# Substitutions in a minibinder against an archaeal potassium channel protein

Target sequence: MNGEIDLWGIKDILVGIKDTSELMIDLAYTSLLYCNEEIAGEVFDLEKKMDKLNYKLKLITLRAARTEEAEKLIAIIEIANAAELIADAALKIAENVFREKIHPIFVDAMKEADEIIIKETVNRNSKMINKTVRELKIKTNTGMHIFLVKRGNDYIYRLDNFKFKENDIIFAEGPEDGKKEIEELLGMSEA

Starting binder sequence: MTFKEQVAARFKASGAKTAKEGYDALVDIAEEITAENDGDPFIRSVVHPAAGVMAFDFAMEKLLQ

A model of the two together, with the target as the first chain:
């Protein structure tokens, strides 16, 4: 029907908003954990991407407003509001990096999030070299989600087709018991 | 109980039924927990992102019903 919200037509926008919001949270915490102004700067750039995605979502909602059920349209508006809440929170976290003085107790507060963030190097004997996250089935095999790679001076967060190289520095989040699994792939458990 | 778990517990107890009710409750809960802890910026840093994620997921759930 011409008047119904095409959930398939907005799926990519919704996925983009979800993925971007999760990445912003991870980068914000990582910037504080490692006192890294460059990573904090990436949070600010991603906020601009979030603004664009929210604008597109609002446009699609307004085009559907003549004929759609009001509760569904309100739900889309509240998705946009929640995305703004997440982005604002991530920016405030990242701003603390520029104000200096990372408090040691912030590390303890992050442990209450039920997940850990790790920073590790791809060693020369790593099984990850010349392979992608998908080829290695990282999430499935380790429970960890690699969300950022540093290669030289470059930070890379679009990892879908990215192939790892020796000396890449990976940042991953996930359960503590996944740490040893991902360390093995990185070549850290060489006999 | 972690602060993230406190947000979740209070949200479950809130009885929110609509996406707007969920958003409003979660914003209130994040502000309440922050205020109960003297406005501690590290506690704010935990509860506000958690509330945002929960509001997002709740609104998505209501959209897909």
């Amino acid at each position: 029907m011409n008047g119904e919200i095409d959930l398939w037509g907005i799926k990519d926008i919704l996925v983009g908003i979800k993925d971007t919001s999760e990445l912003m949270i991870d980068l914000a915490y990582t910037s504080l954990l490692y006192c890294n102004e460059e990573i904090a700067g990436e949070v600010f750039d991603l906020e601009k991407k979030m603004d664009k995605l929210n604008y597109k979502l609002k446009l699609i909602t307004l085009r559907a407003a003549r004929t759609e059920e009001a509760e569904k349209l309100i739900a889309i508006i509240e998705i946009a509001n929640a995305a703004e809440l997440i982005a604002d929170a991530a920016l405030k976290i990242a701003e603390n990096v520029f104000r200096e003085k990372i408090h040691p107790i912030f590390v303890d507060a992050m442990k209450e999030a039920d997940e850990i963030i790790i920073k590790e190097t791809v060693n020369r004997n790593s099984k990850m070299i010349n392979k992608t996250v998908r080829e290695l089935k990282i999430k499935t095999n380790t429970g960890m989600h690699i969300f950022l790679v540093k290669r030289g001076n470059d930070y890379i967060y679009r990892l879908d087709n990215f192939k790892f190289k020796e000396n890449d520095i990976i940042f991953a989040e996930g359960p503590e018991d996944g740490k040893k699994e991902i360390e093995e792939l990185l070549g850290m458990s060489e006999a | 109980m972690t602060f993230k778990e406190q947000v979740a517990a209070r949200f479950k107890a809130s009885g929110a039924k609509t996406a707007k009710e969920g958003y409003d409750a979660l914003v209130d809960i994040a502000e309440e927990i922050t205020a109960e802890n003297d406005g501690d910026p590290f506690i704010r840093s935990v509860v506000h992102p958690a509330a945002g994620v929960m509001a997002f997921d709740f609104a998505m759930e209501k959209l897909l019903q």

The site is largely helical and hydrophobic. The third helix of the 65-residue binder lies along target Ile79, Ala82, Ile86, Ala89 and Ile93, while its second helix meets target Ala75, Glu78 and Asn81. All structures here are computed models, and all effects on binding are predicted from them rather than measured. Each mutant is compared with the template, the best design up to that point.

## V46Y+A55F

In the binder's third helix, Val46 grazes target Tyr29 and Ala109, and Ala55 grazes target Ala82. Should V46Y+A55F be adopted, the target is predicted to be held far more weakly. No reliable pose emerges, so crowding by either new ring is only a guess.

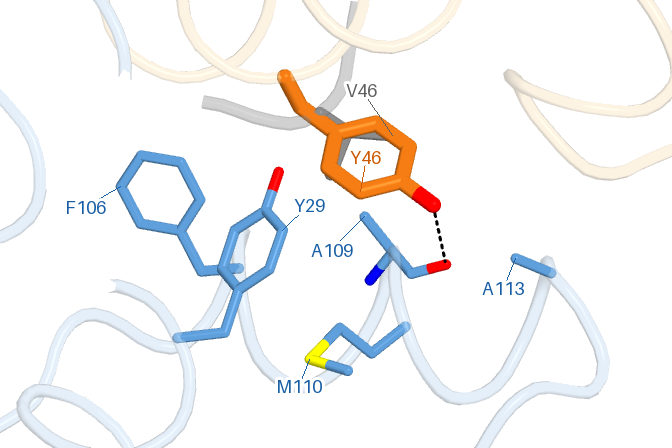
V46Y near target Tyr29, Phe106 and Ala109, with the old side chain gray, the new one orange and target residues blue. The close-ups each come from a single predicted structure, whose polar contacts are dashed; only those that persist from model to model count as bonds in the text.

## K4R+G52Y

Binder Lys4, in the first helix, brushes target Ala113, while Gly52, in the third, lies lightly against target Ala82, Leu85 and Ile86. Upon K4R+G52Y, the complex is predicted to form less readily. Arg4 finds no lasting partner, and Tyr52 packs against target Leu85, Ile86 and Ala89. Despite these contacts, a ring replacing glycine may hinder close approach of the helices.

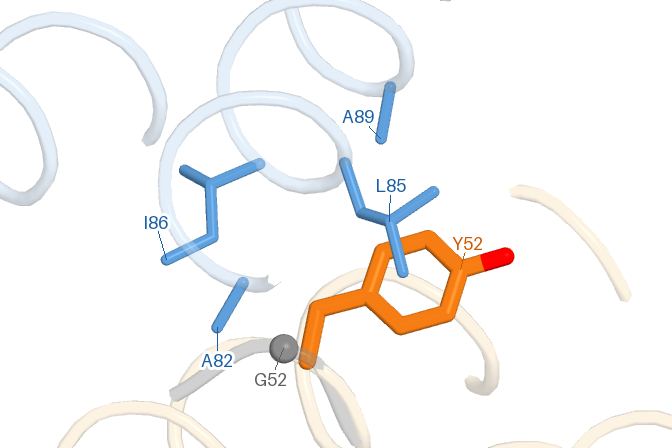
G52Y with target Ala82, Leu85, Ile86 and Ala89.

## T2H+F3K+A19N

Near the binder's N-terminus, Thr2 rests on target Glu112 and Phe3 skims it; Ala19, in the second helix, packs against target Ala75 and Glu78. T2H+F3K+A19N is predicted to reduce affinity sharply. The complex cannot be modelled with confidence, leaving the responsible substitution unknown.

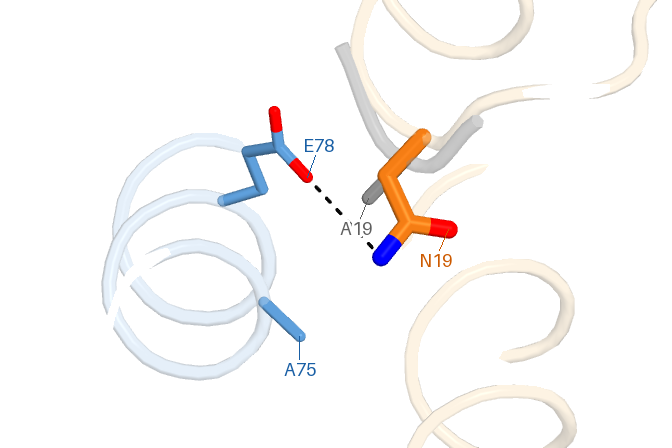
A19N with target Ala75 and Glu78.

## H48R+P49L

In the binder's third helix, His48 only grazes target Leu85 and Ala89, and Pro49 rests on Ala89. With H48R+P49L, the target is expected to be held more tightly, and this mutant becomes the template.

Arg48 packs against target Leu85, and Leu49 reaches target Ile25, Tyr29, Ile86 and Ala89, although binder Ser45 loses its backbone hydrogen bond to Tyr29. Leucine plausibly fills a hydrophobic hollow and, unlike proline, supplies a backbone NH to the helix. The two contributions are not separated.

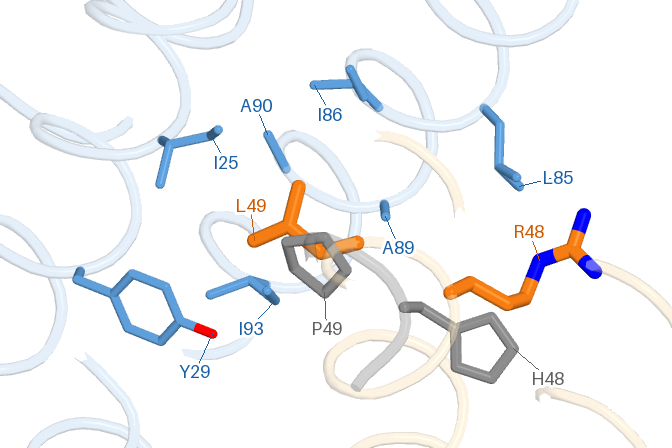
P49L and H48R with target Ile25, Tyr29, Leu85, Ile86 and Ala89.

## A19K+A51V

Binder Ala19 sits against target Ala75 and Glu78, and Ala51, in the third helix, brushes target Leu85. Upon A19K+A51V, the modelled complex forms much less readily. Val51 adds no packing, and Lys19 merely skims target Glu71, Ala75 and Glu78. Binder Lys20 and Tyr23 lose their packing, suggesting that the long lysine displaces the second helix.

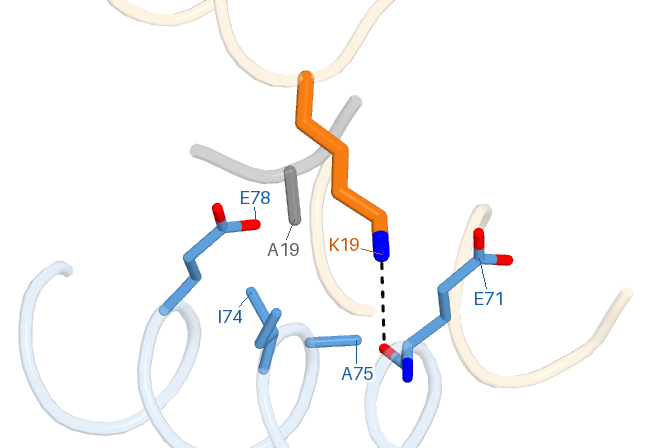
A19K with target Glu71, Ala75 and Glu78.

## K4R+Y23T+G52M

Binder Tyr23, in the second helix, covers target Asn81 and Ala82. Lys4 grazes target Glu112, and Gly52 faces target Ala82, Leu85 and Ile86. K4R+Y23T+G52M is a strongly affinity-reducing change in the prediction.

Thr23 hydrogen-bonds to target Glu78, and Arg4 again has no steady contact. Met52 packs against target Leu85 and Ile86, while binder Arg48 leaves Leu85. Losing the ring at 23 and adding bulk at 52 may both contribute.

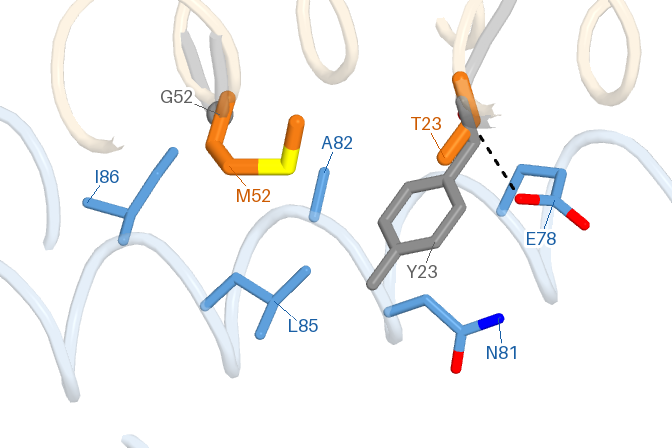
Y23T and G52M with target Glu78, Asn81, Ala82, Leu85 and Ile86.

## V27I+L63I

Binder Val27, in the second helix, just reaches target Leu85; Leu63, at the end of the third, lies on target Lys72 and Ile76. Should V27I+L63I be adopted, the predicted hold on the target stays about the same, so the template is retained. Ile27 packs against Leu85, and Ile63 against target Ala75, Ile76 and Ile79. These conservative exchanges seem to trade comparable packing.

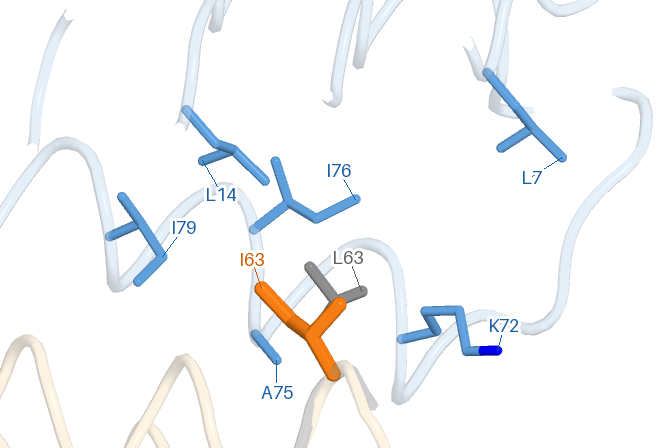
L63I with target Lys72, Ala75, Ile76 and Ile79.

## A19K+F42L+L49M

Binder Ala19 meets target Ala75 and Glu78. In the third helix, Phe42 touches target Leu32, Ile93, Asn96, His103 and Ile105, and Leu49 occupies the hollow by target Ile25 and Tyr29. Upon A19K+F42L+L49M, the complex is expected to form far less readily.

Leu42 touches only target Leu32 and Phe106, and Met49 trades target Ile86 for Ala90 and Ile93. Lys19 keeps alanine's partners, but binder Lys20 again loses target Glu78. That repetition casts suspicion on A19K without isolating it.

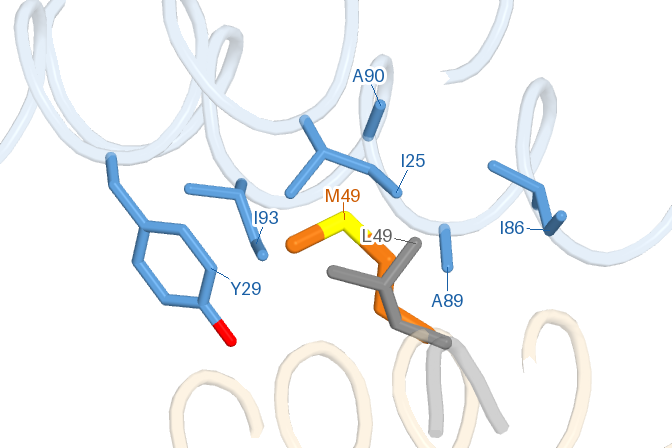
L49M with target Ile25, Tyr29, Ile86, Ala89, Ala90 and Ile93.

## I43V+S45W

Early in the binder's third helix, Ile43 has no consistent target contact and Ser45 rests on target Ile93. I43V+S45W is predicted to be roughly affinity-neutral and is not carried forward. Val43 reaches target Ile105 and Trp45 lies against target Lys92, while binder Phe42 loses target Leu32. This edge apparently has room for a large ring without rewarding it.

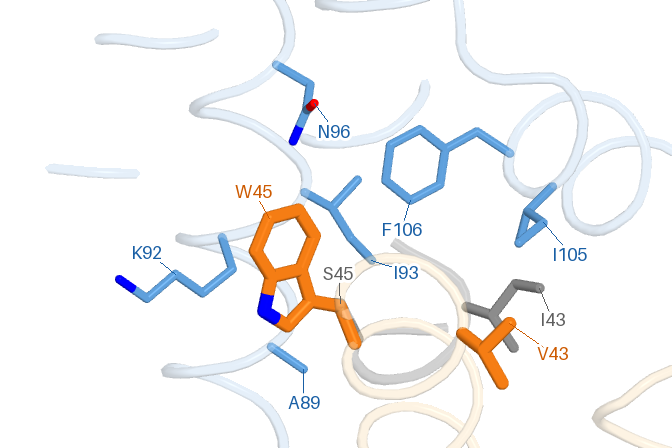
S45W and I43V with target Lys92, Ile93 and Ile105.

## V7L+A19P

Binder Val7, in the first helix, makes no lasting target contact, whereas Ala19 packs against target Ala75 and Glu78. With V7L+A19P, the target is predicted to be held more tightly, making this the new template.

Leu7 stays off the interface, and Pro19 keeps alanine's partners. Binder Tyr23 gains target Leu85, and Leu63 gains target Ala75. Proline is compact and suits a helix's first turn, so it may steady the second helix, although Leu7 could also help within the binder's fold.

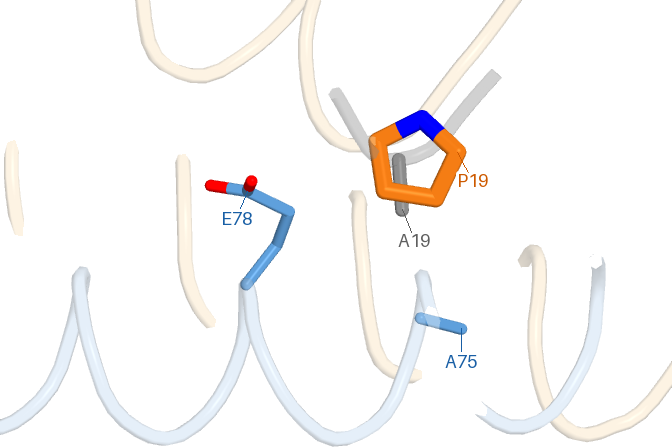
A19P with target Ala75 and Glu78.

## V53I+A59W

Along the binder's third helix, Val53 meets target Ile86, and Ala59 meets target Glu78 and Ile79. Upon V53I+A59W, the computed complex forms much less readily. Ile53 adds target Ile25, but Trp59 keeps only Ile79, and distant contacts rearrange, with binder Lys4 losing its salt bridge to target Glu112. The larger side chains probably shift a closely fitted helix.

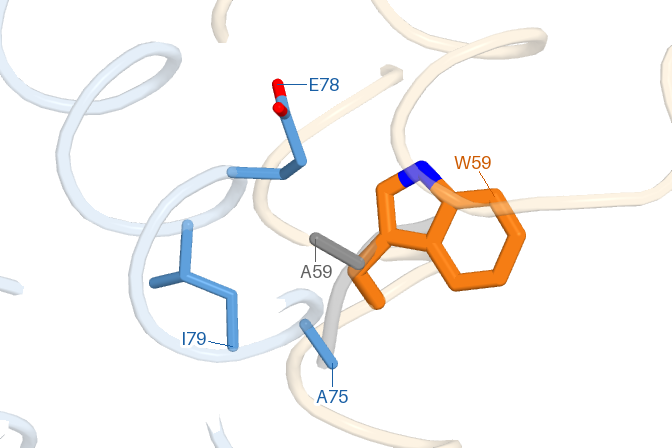
A59W with target Ala75, Glu78 and Ile79.

## P19F+L63Q

Binder Pro19 lies on target Ala75 and Glu78, and Leu63 on target Lys72, Ala75 and Ile76. P19F+L63Q is predicted to reduce affinity. Phe19 moves to target Glu78 and Ala82, Gln63 retains only Ala75, and binder Lys20, Tyr23 and Arg48 each lose a contact. Bulk at 19 again seems to unsettle the second helix, while glutamine offers less nonpolar surface than leucine.

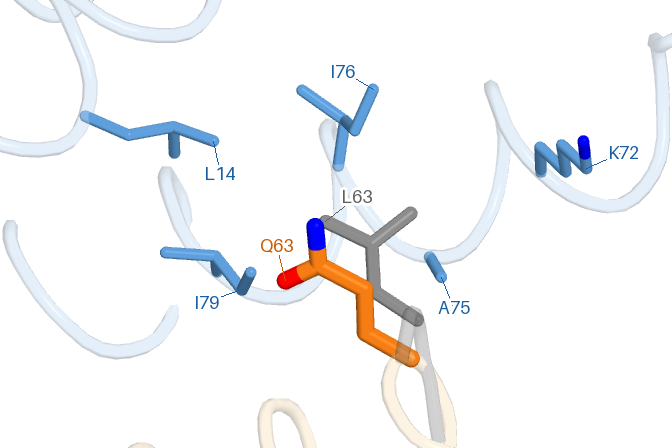
L63Q with target Lys72, Ala75 and Ile76.

## F3Y+V53L

In the template, binder Phe3 packs against target Met110, and Val53 against target Ile86. Should F3Y+V53L be adopted, the target is expected to be held more weakly. Tyr3 moves to target Ile105 and makes a backbone hydrogen bond with target Glu112, which loses its salt bridge to binder Lys4. Leu53 adds target Ile25, as Ile53 does. Both enlargements accompany that salt bridge's loss, hinting that valine fits better.

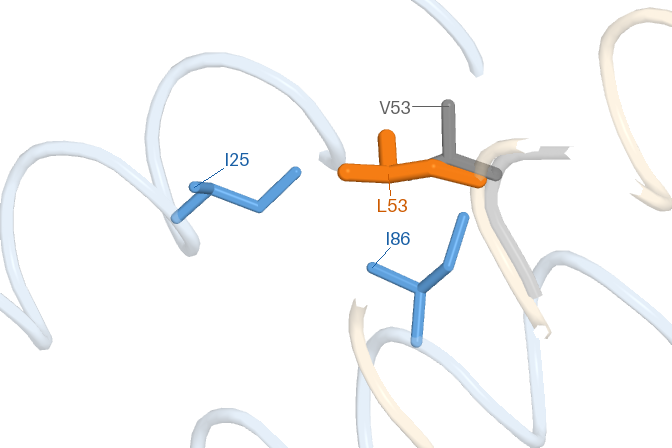
V53L with target Ile25 and Ile86.

## R48W+G52F

Binder Arg48 lies on target Leu85, and Gly52, one turn along, skims target Ala82, Leu85 and Ile86. Upon R48W+G52F, the complex is predicted to form far less readily, and no dependable pose is found. Both rings would compete for space near Leu85. Every replacement of Gly52 so far accompanies a predicted loss, though none is tested alone.

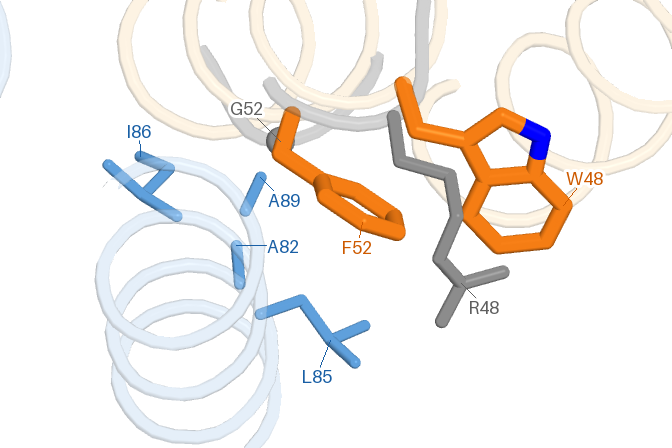
G52F and R48W with target Ala82, Leu85, Ile86 and Ala89.

## F42D+M60L+L63K

At one end of the binder's third helix, Phe42 now touches target Leu32 and Ile102. At the other, Met60 meets target Ile79, and Leu63 meets target Lys72, Ala75 and Ile76. F42D+M60L+L63K is predicted to enhance affinity and becomes the template.

Asp42 forms a salt bridge with target Arg99 and packs against His103 and Phe106, while binder Asp40 gains a hydrogen bond to His103. Leu60 keeps Ile79, and Lys63 lies along target Leu14, Ala75 and Ile76, presumably using its aliphatic stem. Binder Lys4 loses its salt bridge, so that bond is evidently dispensable. The new charge pair by the target's loop is a plausible source of the gain, but the three substitutions share the credit.

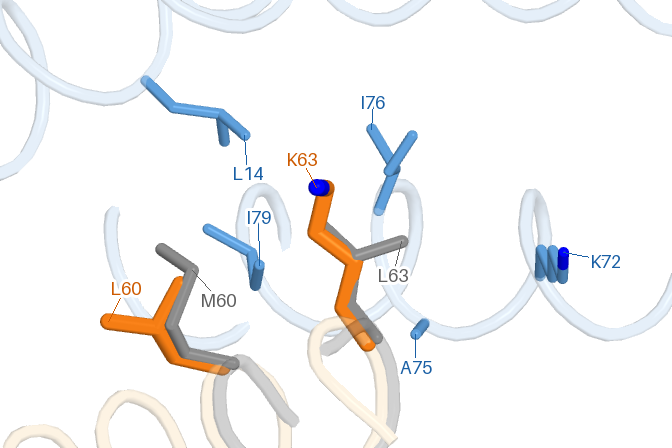
L63K and M60L with target Leu14, Ala75, Ile76 and Ile79.

## V46A+L49R

Binder Val46 now packs against target Ile105, Phe106 and Ala109, and Leu49 against target Ile25, Tyr29, Ile86, Ala89 and Ile93. With V46A+L49R, the target is predicted to be held far more weakly, and no trustworthy pose results. Alanine would remove nonpolar packing, and arginine would bury a charge in a hydrophobic hollow; either could account for the loss.

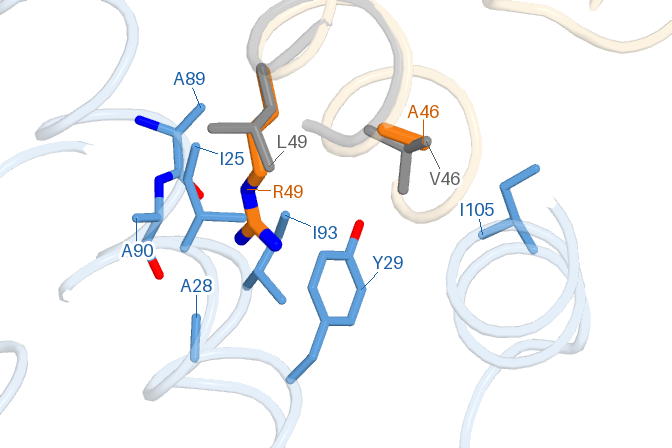
L49R and V46A, laid onto the template's pose, with target Ile25, Tyr29, Ala89, Ile93 and Ile105.

## What the target asks of a binder

The best design carries V7L+A19P+F42D+H48R+P49L+M60L+L63K. Its interface is modelled with confidence, and it is predicted to bind far better than the starting binder.

Final binder sequence: MTFKEQLAARFKASGAKTPKEGYDALVDIAEEITAENDGDPDIRSVVRLAAGVMAFDFALEKKLQ

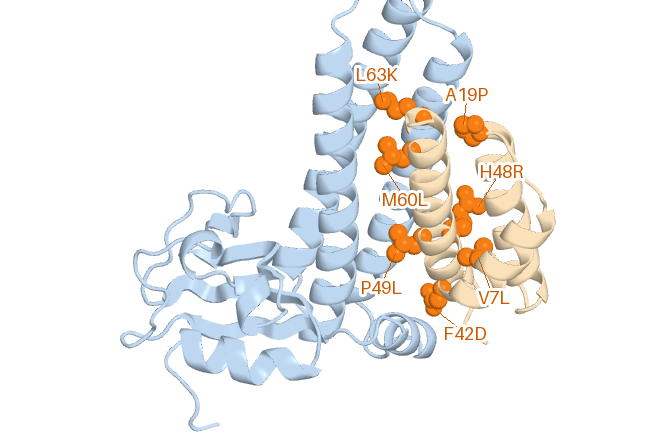
The whole final complex, with the target pale blue, the binder pale orange and side chains that differ from the start as orange spheres.

The predictions favor a closely fitted nonpolar face on the binder's third helix: Val46 against target Ile105 and Phe106, Leu49 in the hollow by target Ile25 and Tyr29, and Val53 on target Ile86. Binder Phe56, never varied, spans target Ile17, Ile79, Ala82 and Ile86, with Leu60 also on Ile79. On the second helix, they favor compact Pro19 against target Ala75 and Glu78, and the Tyr23 ring over target Asn81 and Ala82.

Charges appear best placed at the margins, with binder Asp42 facing target Arg99, and the long stems of Arg48 and Lys63 resting on nonpolar surface. The predictions argue against bulk at binder positions 19, 52 and 59, enlarging Val53, replacing Val46 with something much larger or smaller, and putting a charge at 49. Because substitutions are always tested together, these preferences remain inferences.